# Fitting a minibinder to an HxlR-type helix-turn-helix protein

How does a small helical protein grip a surface where greasy and charged groups lie side by side? This site, on an HTH hxlR-type domain-containing protein from the Terrabacteria group, mixes aromatic rings and valines with arginines, lysine and exposed backbone. A binder must cover the nonpolar patches without leaving polar groups buried and unpaired.

Target sequence: MAALQLCPKFEHAVHILGKRWTGLILWTLMSGPKRFSEIEAVIPVSGRLLSERLKELESEGLVTREVFPEVPVRVVYSLTPKGQAMEPILAAIQKWAERWG

Starting 90-residue minibinder: MSELEKKIAKALDELSPKIEKVKNKEIRFFWRAFKSAAKKILAGDNAAKDEAGSAFFMVNMLLDKEGLDKLLDKVNDLYEDVKELLAEQQ

In silico complex, binder last:
């Protein structure tokens, strides 16, 4: 019954994780920094949608990017400490899915 | 050259003069990096996929930030074609 009046912070967190591919992107980054193409190799997501999700996760402070202005150019994505704090949540989803999925 | 390869080459040729006129030189830099990687992929060099993805993201992000939506849409479509070609080359 108390869950019917959700706090705005909880609603926001659920909204972020509820977007398609967001949980998988975060989970993929748990193993360390990845290039754009390395995320694409794991997740069947379009470049347009992956770019949109990464921009959103960056604006939420969950993901950061590092640009190496070398030739060829290299861009690497990593979890921030805030993003890494999502690990127990995603691990719990994985355990739930393994048991009940 | 396949239809997909012709489509990519045509898009590179059509977009390049438009993007080279953009004031923001970061956009022009990453566009040149993307174009270089795409040409390698057209030549069968699949190892260029990481270069293409990195450059694409930067062009996408910067065009979006500048509000250059028509160029952004065309670059997004071009990148999907490049990904399709890479998938065919495997």
């Amino acid at each position: 019954m108390a869950a019917l009046q959700l706090c705005p912070k909880f609603e926001h967190a659920v909204h972020i994780l509820g977007k398609r591919w967001t949980g998988l992107i975060l989970w993929t980054l748990m193993s360390g920094p990845k290039r754009f193409s390395e995320i694409e190799a794991v997740i069947p997501v379009s470049g347009r949608l992956l770019s949109e999700r990464l921009k959103e996760l960056e604006s939420e402070g969950l993901v950061t990017r590092e640009v190496f202005p070398e030739v060829p150019v290299r861009v690497v994505y990593s979890l921030t400490p805030k993003g890494q704090a999502m690990e127990p949540i995603l691990a719990a989803i994985q355990k739930w899915a393994e048991r009940w999925g | 050259m396949s239809e997909l390869e012709k489509k990519i080459a045509k898009a590179l040729d059509e977009l390049s003069p438009k993007i080279e006129k953009v004031k923001n030189k970061e956009i022009r830099f990453f566009w040149r990096a993307f174009k270089s990687a795409a040409k390698k992929i057209l030549a069968g060099d699949n190892a260029a996929k990481d270069e293409a993805g990195s450059a694409f993201f930067m062009v996408n992000m910067l065009l979006d930030k500048e509000g250059l939506d028509k160029l952004l849409d065309k670059v997004n479509d071009l990148y999907e074609d490049v990904k399709e070609l890479l998938a065919e080359q495997q």

The binder meets the target mainly through its third and fourth helices, and each step tries a mutation on the best design so far. All structures and effects on binding here come from computer prediction, not laboratory measurement.

## M58Q

Binder M58, in helix 3, rests against the target's strand residues V67 and V75. Can glutamine, similar in length but polar, stand in?

Predicted affinity is lower, and the mutation is dropped. The model cannot place Q58 with confidence, so any explanation is tentative, but valines offer an amide no hydrogen-bond partner.

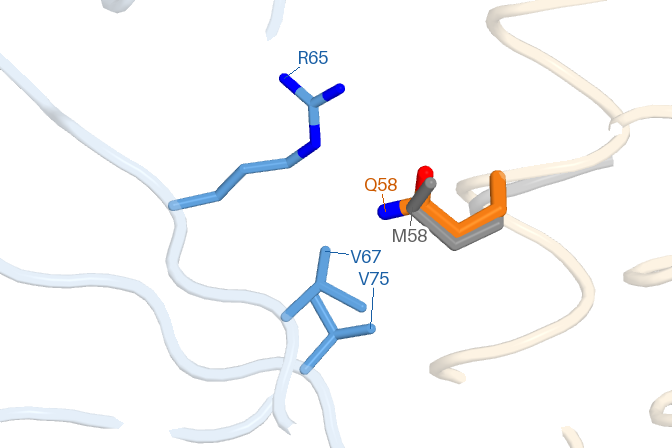
Binder M58Q near target R65, V67 and V75, with the old side chain gray, the new one orange and target residues blue. Here and below, any dashes link polar atoms that lie close in one sampled model; the text goes by what most predictions agree on, which may be fewer bonds.

## F56Y

Binder F56, also in helix 3, lies against target F36 and G47. What does adding a hydroxyl to its ring do?

It gives a higher predicted affinity, and Y56 is carried forward. Tyrosine keeps that packing and hydrogen-bonds to the backbone of target R48. Adding a polar contact while preserving the ring's fit may explain the gain, although this bond does not persist in later models.

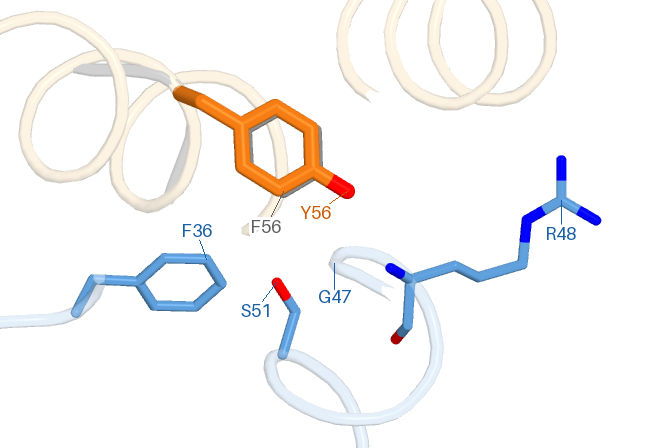
Binder F56Y with target F36, G47, R48 and S51.

## D73E

At this stage binder D73, in helix 4, has no consistent contact with the target. Does a longer acid make a difference?

Predicted affinity is about the same, so D73 stays. Glutamate finds no steady partner either, which probably explains the indifference.

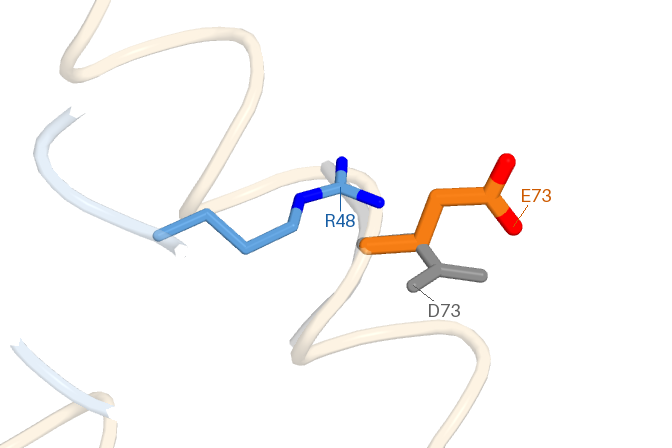
Binder D73E near target R48.

## N60T

Binder N60, in helix 3, hydrogen-bonds to target K55. How does threonine, another small polar residue, compare?

Predicted affinity is far lower, and N60 remains. The placement of T60 is too uncertain to interpret, though its shorter side chain may be unable to reach the lysine.

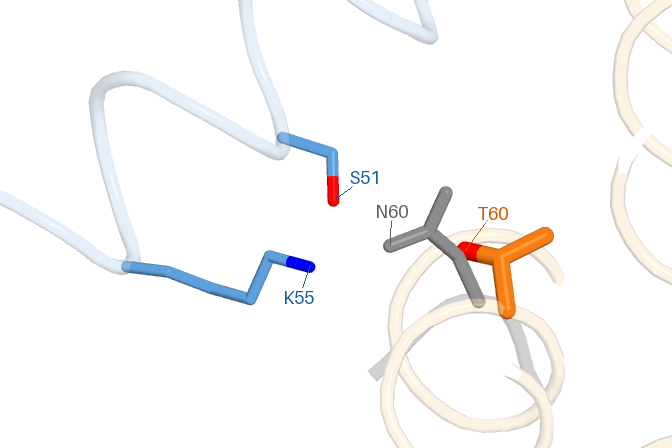
Binder N60T near target S51 and K55.

## S54D

Binder S54, in helix 3, touches target V73, R74 and V75 and hydrogen-bonds to the V75 backbone. What happens when it becomes an acid?

Predicted affinity is higher, and D54 joins Y56 in the best design so far. Aspartate gives up V73 but retains the other contacts, including the backbone bond, and forms a salt bridge with target R35. That charge pairing is the likely benefit.

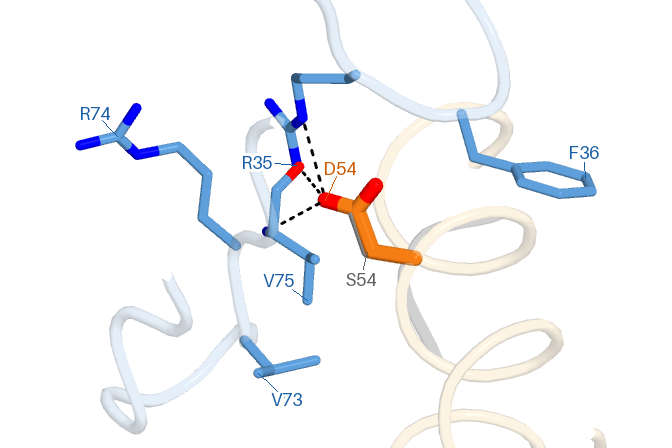
Binder S54D among target R35, F36, V73, R74 and V75.

## Y56H

Binder Y56 covers target F36 and G47. Would histidine's smaller, more polar ring serve?

The swap leaves predicted affinity far lower and is discarded. H56 loses that packing and only grazes target S51. Elsewhere, binder E80 gains a hydrogen bond to the target's R48 backbone, but binder M61 leaves target K55 and binder K83 loses its bond to the target's V45 backbone. Histidine seems too small or too polar for this patch.

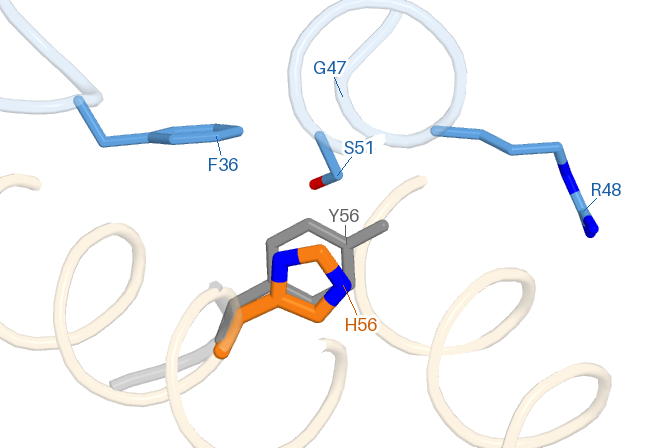
Binder Y56H with target F36, G47, R48 and S51.

## N60S

Binder N60 still hydrogen-bonds to target K55. Can serine, polar and unbranched, do the job?

With serine, predicted affinity is far lower, so asparagine stays. S60 bonds to target S51 instead of K55, and binder K83 loses its bond to the target's V45 backbone. Taken with threonine, this suggests that a short hydroxyl cannot replace the reach of the amide.

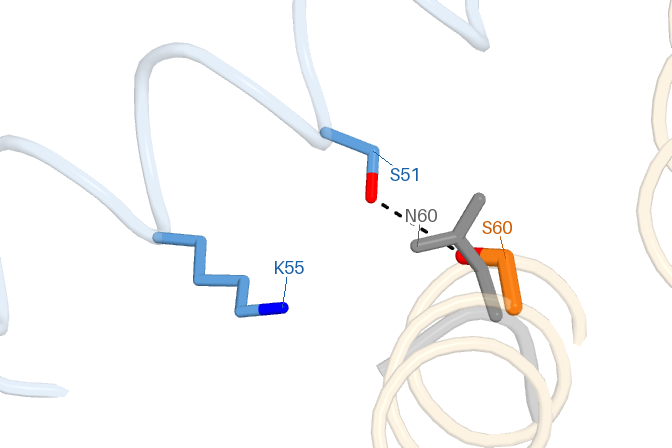
Binder N60S near target S51 and K55.

## E80S

Binder E80, in helix 4, hydrogen-bonds to the backbone of target G47. What follows from trimming it to serine?

Predicted affinity barely moves, and E80 is retained. S80 makes no lasting contact, while binder D64 comes near the like-charged target E52. The backbone bond apparently contributes little, perhaps because water can take its place.

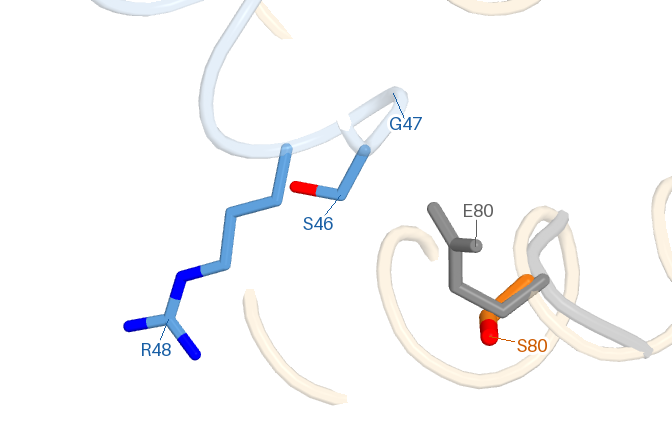
Binder E80S near target S46, G47 and R48.

## E80Q

Glutamine has nearly the shape of binder E80, the partner of the target's G47 backbone, but no charge. How does it fare?

Predicted affinity is essentially unchanged, and the mutation is set aside. Q80 merely brushes target S46 and G47, suggesting that neither the charge nor the bond matters much.

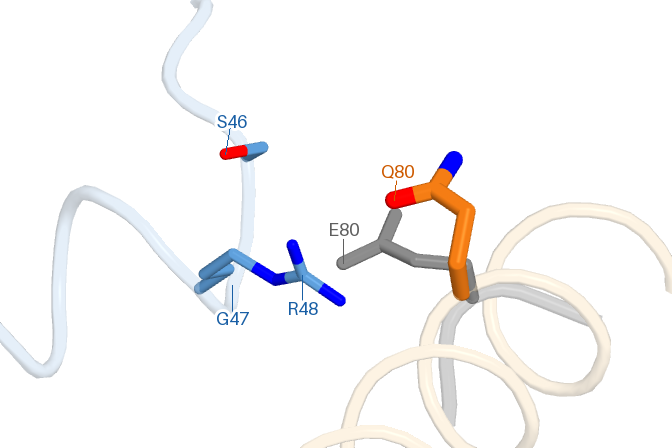
Binder E80Q near target S46, G47 and R48.

## F57T

Binder F57, in helix 3, spreads across target F36, S51, L54, K55, R65 and Y77. What comes of exchanging this large ring for threonine?

The result is a higher predicted affinity, and T57 enters the best design so far. Threonine packs against only target F36 and Y77, but also hydrogen-bonds to Y77. Nearby, binder N60 gains a bond to target S51, and binder M61 settles against target R65. The smaller residue plausibly lets its neighbors seat better while supplying a polar contact of its own.

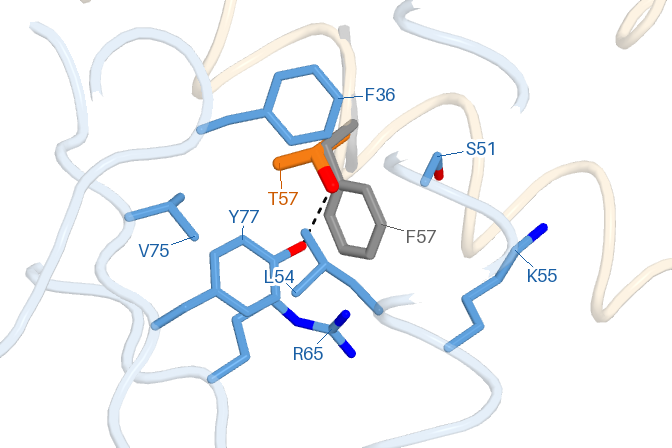
Binder F57T among target F36, S51, L54, K55, R65, V75 and Y77.

## T57M

Binder T57 touches target F36 and Y77 and hydrogen-bonds to the latter. How does a longer, flexible, nonpolar side chain do here?

Methionine makes predicted affinity lower, so T57 stays. M57 reaches target S51 and K55 as well as F36 and Y77, but the hydrogen bond is gone. As with phenylalanine, broader contact seems to be worth less than a compact polar fit.

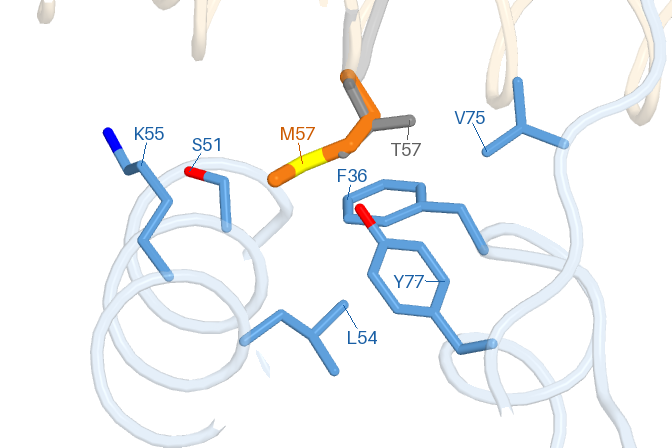
Binder T57M among target F36, S51, L54, K55, V75 and Y77.

## Y56W

Binder Y56 sits on target F36 and G47. What does tryptophan's larger ring system do there?

Predicted affinity is far lower, and tyrosine is kept. W56 holds both contacts and adds target S51, while binder F29 picks up target P69 and V73. However, binder T57 no longer packs against target Y77, and binder Y79 leaves target G47. The bulk probably shifts the binder on the surface. Together with histidine, this points to a space sized for a six-membered ring.

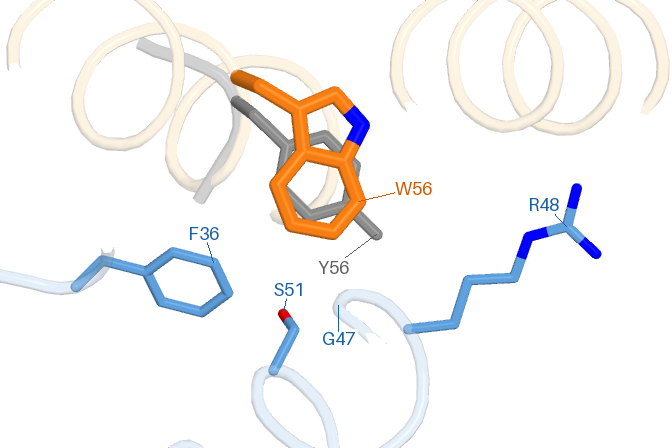
Binder Y56W with target F36, G47, R48 and S51.

## E80D

Binder E80 now touches target S46 as well as bonding to the G47 backbone. What if the acid is shortened by one carbon?

Predicted affinity is much as before, and E80 remains. D80 trades those contacts for a salt bridge with target R48, and binder D77 also pairs with that arginine. New salt bridges need not pay, possibly because these charges are already well served by water.

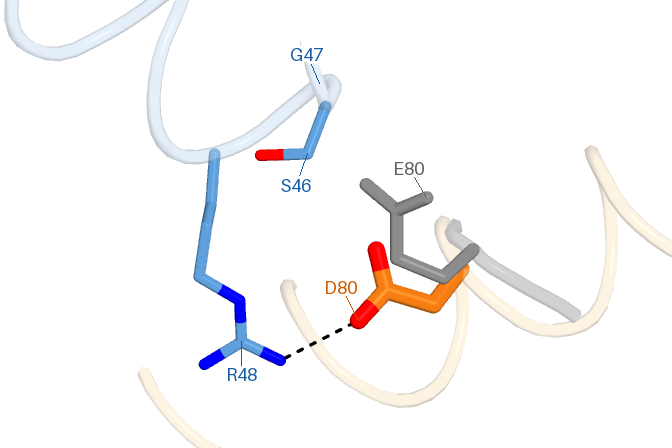
Binder E80D near target S46, G47 and R48.

## M61F

Binder M61, in helix 3, lies against target K55 and R65. Does an aromatic ring change matters?

Predicted affinity holds roughly level, so methionine stays. F61 packs against the same residues, while binder N60 loses its bond to target S51. Either nonpolar side chain seems able to cover these long basic residues.

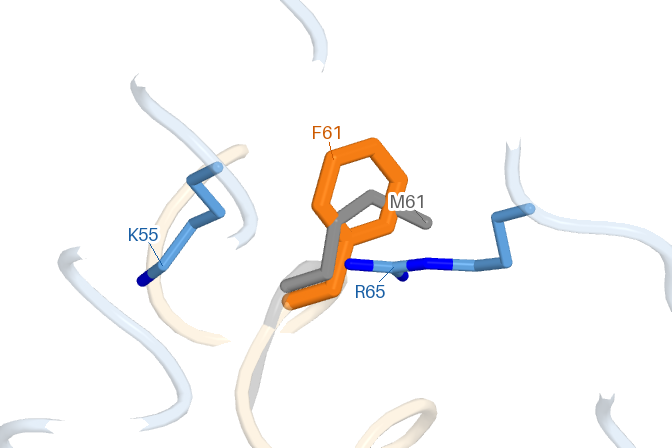
Binder M61F with target K55 and R65.

## M58I

Binder M58 spans target V67 and V75. Is isoleucine, nonpolar but branched, its equal?

Here predicted affinity is lower, and M58 is retained. I58 keeps target V75 but touches R65 in place of V67. Considered alongside glutamine, it suggests that this position needs both nonpolar character and methionine's flexible reach.

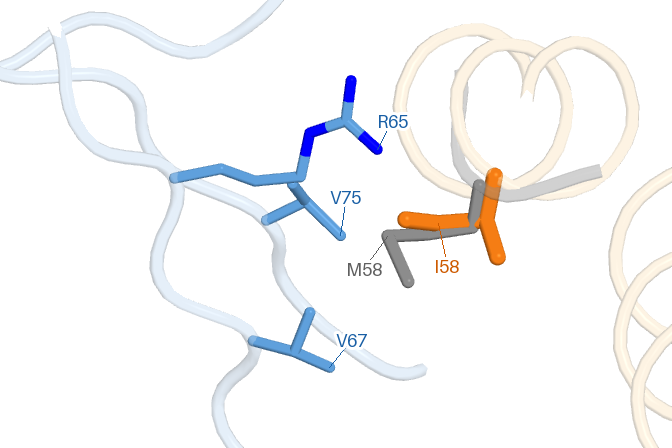
Binder M58I near target R65, V67 and V75.

## G53I

Binder G53, in helix 3, makes only glancing contact with target F36. What happens when it gains a large nonpolar side chain?

Predicted affinity ends up far lower, and glycine stays. I53 packs against target F36 and S37, and binder Y56 gains a bond to target S51. But Y56 leaves target G47, and binder T57 loses both its packing and its bond with target Y77. Isoleucine likely acts as a wedge where the helix needs to lie close.

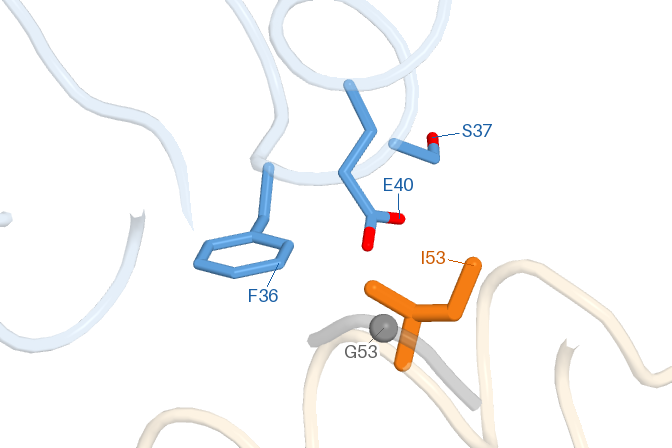
Binder G53I near target F36, S37 and E40.

## The resulting design

The best design overall carries F56Y, S54D and F57T. Its predicted affinity is far higher than that of the start, and its interface is modelled with confidence.

Final sequence: MSELEKKIAKALDELSPKIEKVKNKEIRFFWRAFKSAAKKILAGDNAAKDEAGDAYTMVNMLLDKEGLDKLLDKVNDLYEDVKELLAEQQ

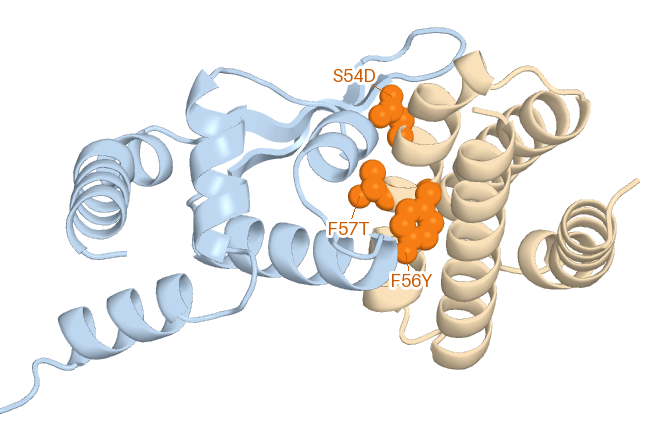
The whole final complex, with the target pale blue, the binder pale orange and the side chains that differ from the start as orange spheres.

## What this target wants from a binder

The predictions favor a closely seated helix 3 with side chains matched in size to their sites. On the binder, that means glycine at 53 beside target F36, and aspartate at 54 to engage target R35 and the V75 backbone. Position 56 does best with tyrosine over target F36 and G47, and position 57 with a small threonine bonded to target Y77. Methionine suits 58, across target V67 and V75, and asparagine suits 60, reaching target K55 and S51. Position 61 accepts methionine or phenylalanine against target K55 and R65.

Around this core, the model pairs binder D50 with target R35, binder D64 with target K55, and binder Y79 and K83 with target E40, though no step tests these positions. Binder positions 73 and 80 tolerate the substitutions tried, even though D73 pairs with target R48 in the final model.

The predictions argue against bulk at binder positions 53 and 57, histidine or tryptophan at 56, glutamine or isoleucine at 58, and short hydroxyl side chains at 60. They give little reward for extra contacts alone, especially when those come at the expense of the fit around target F36, G47 and Y77.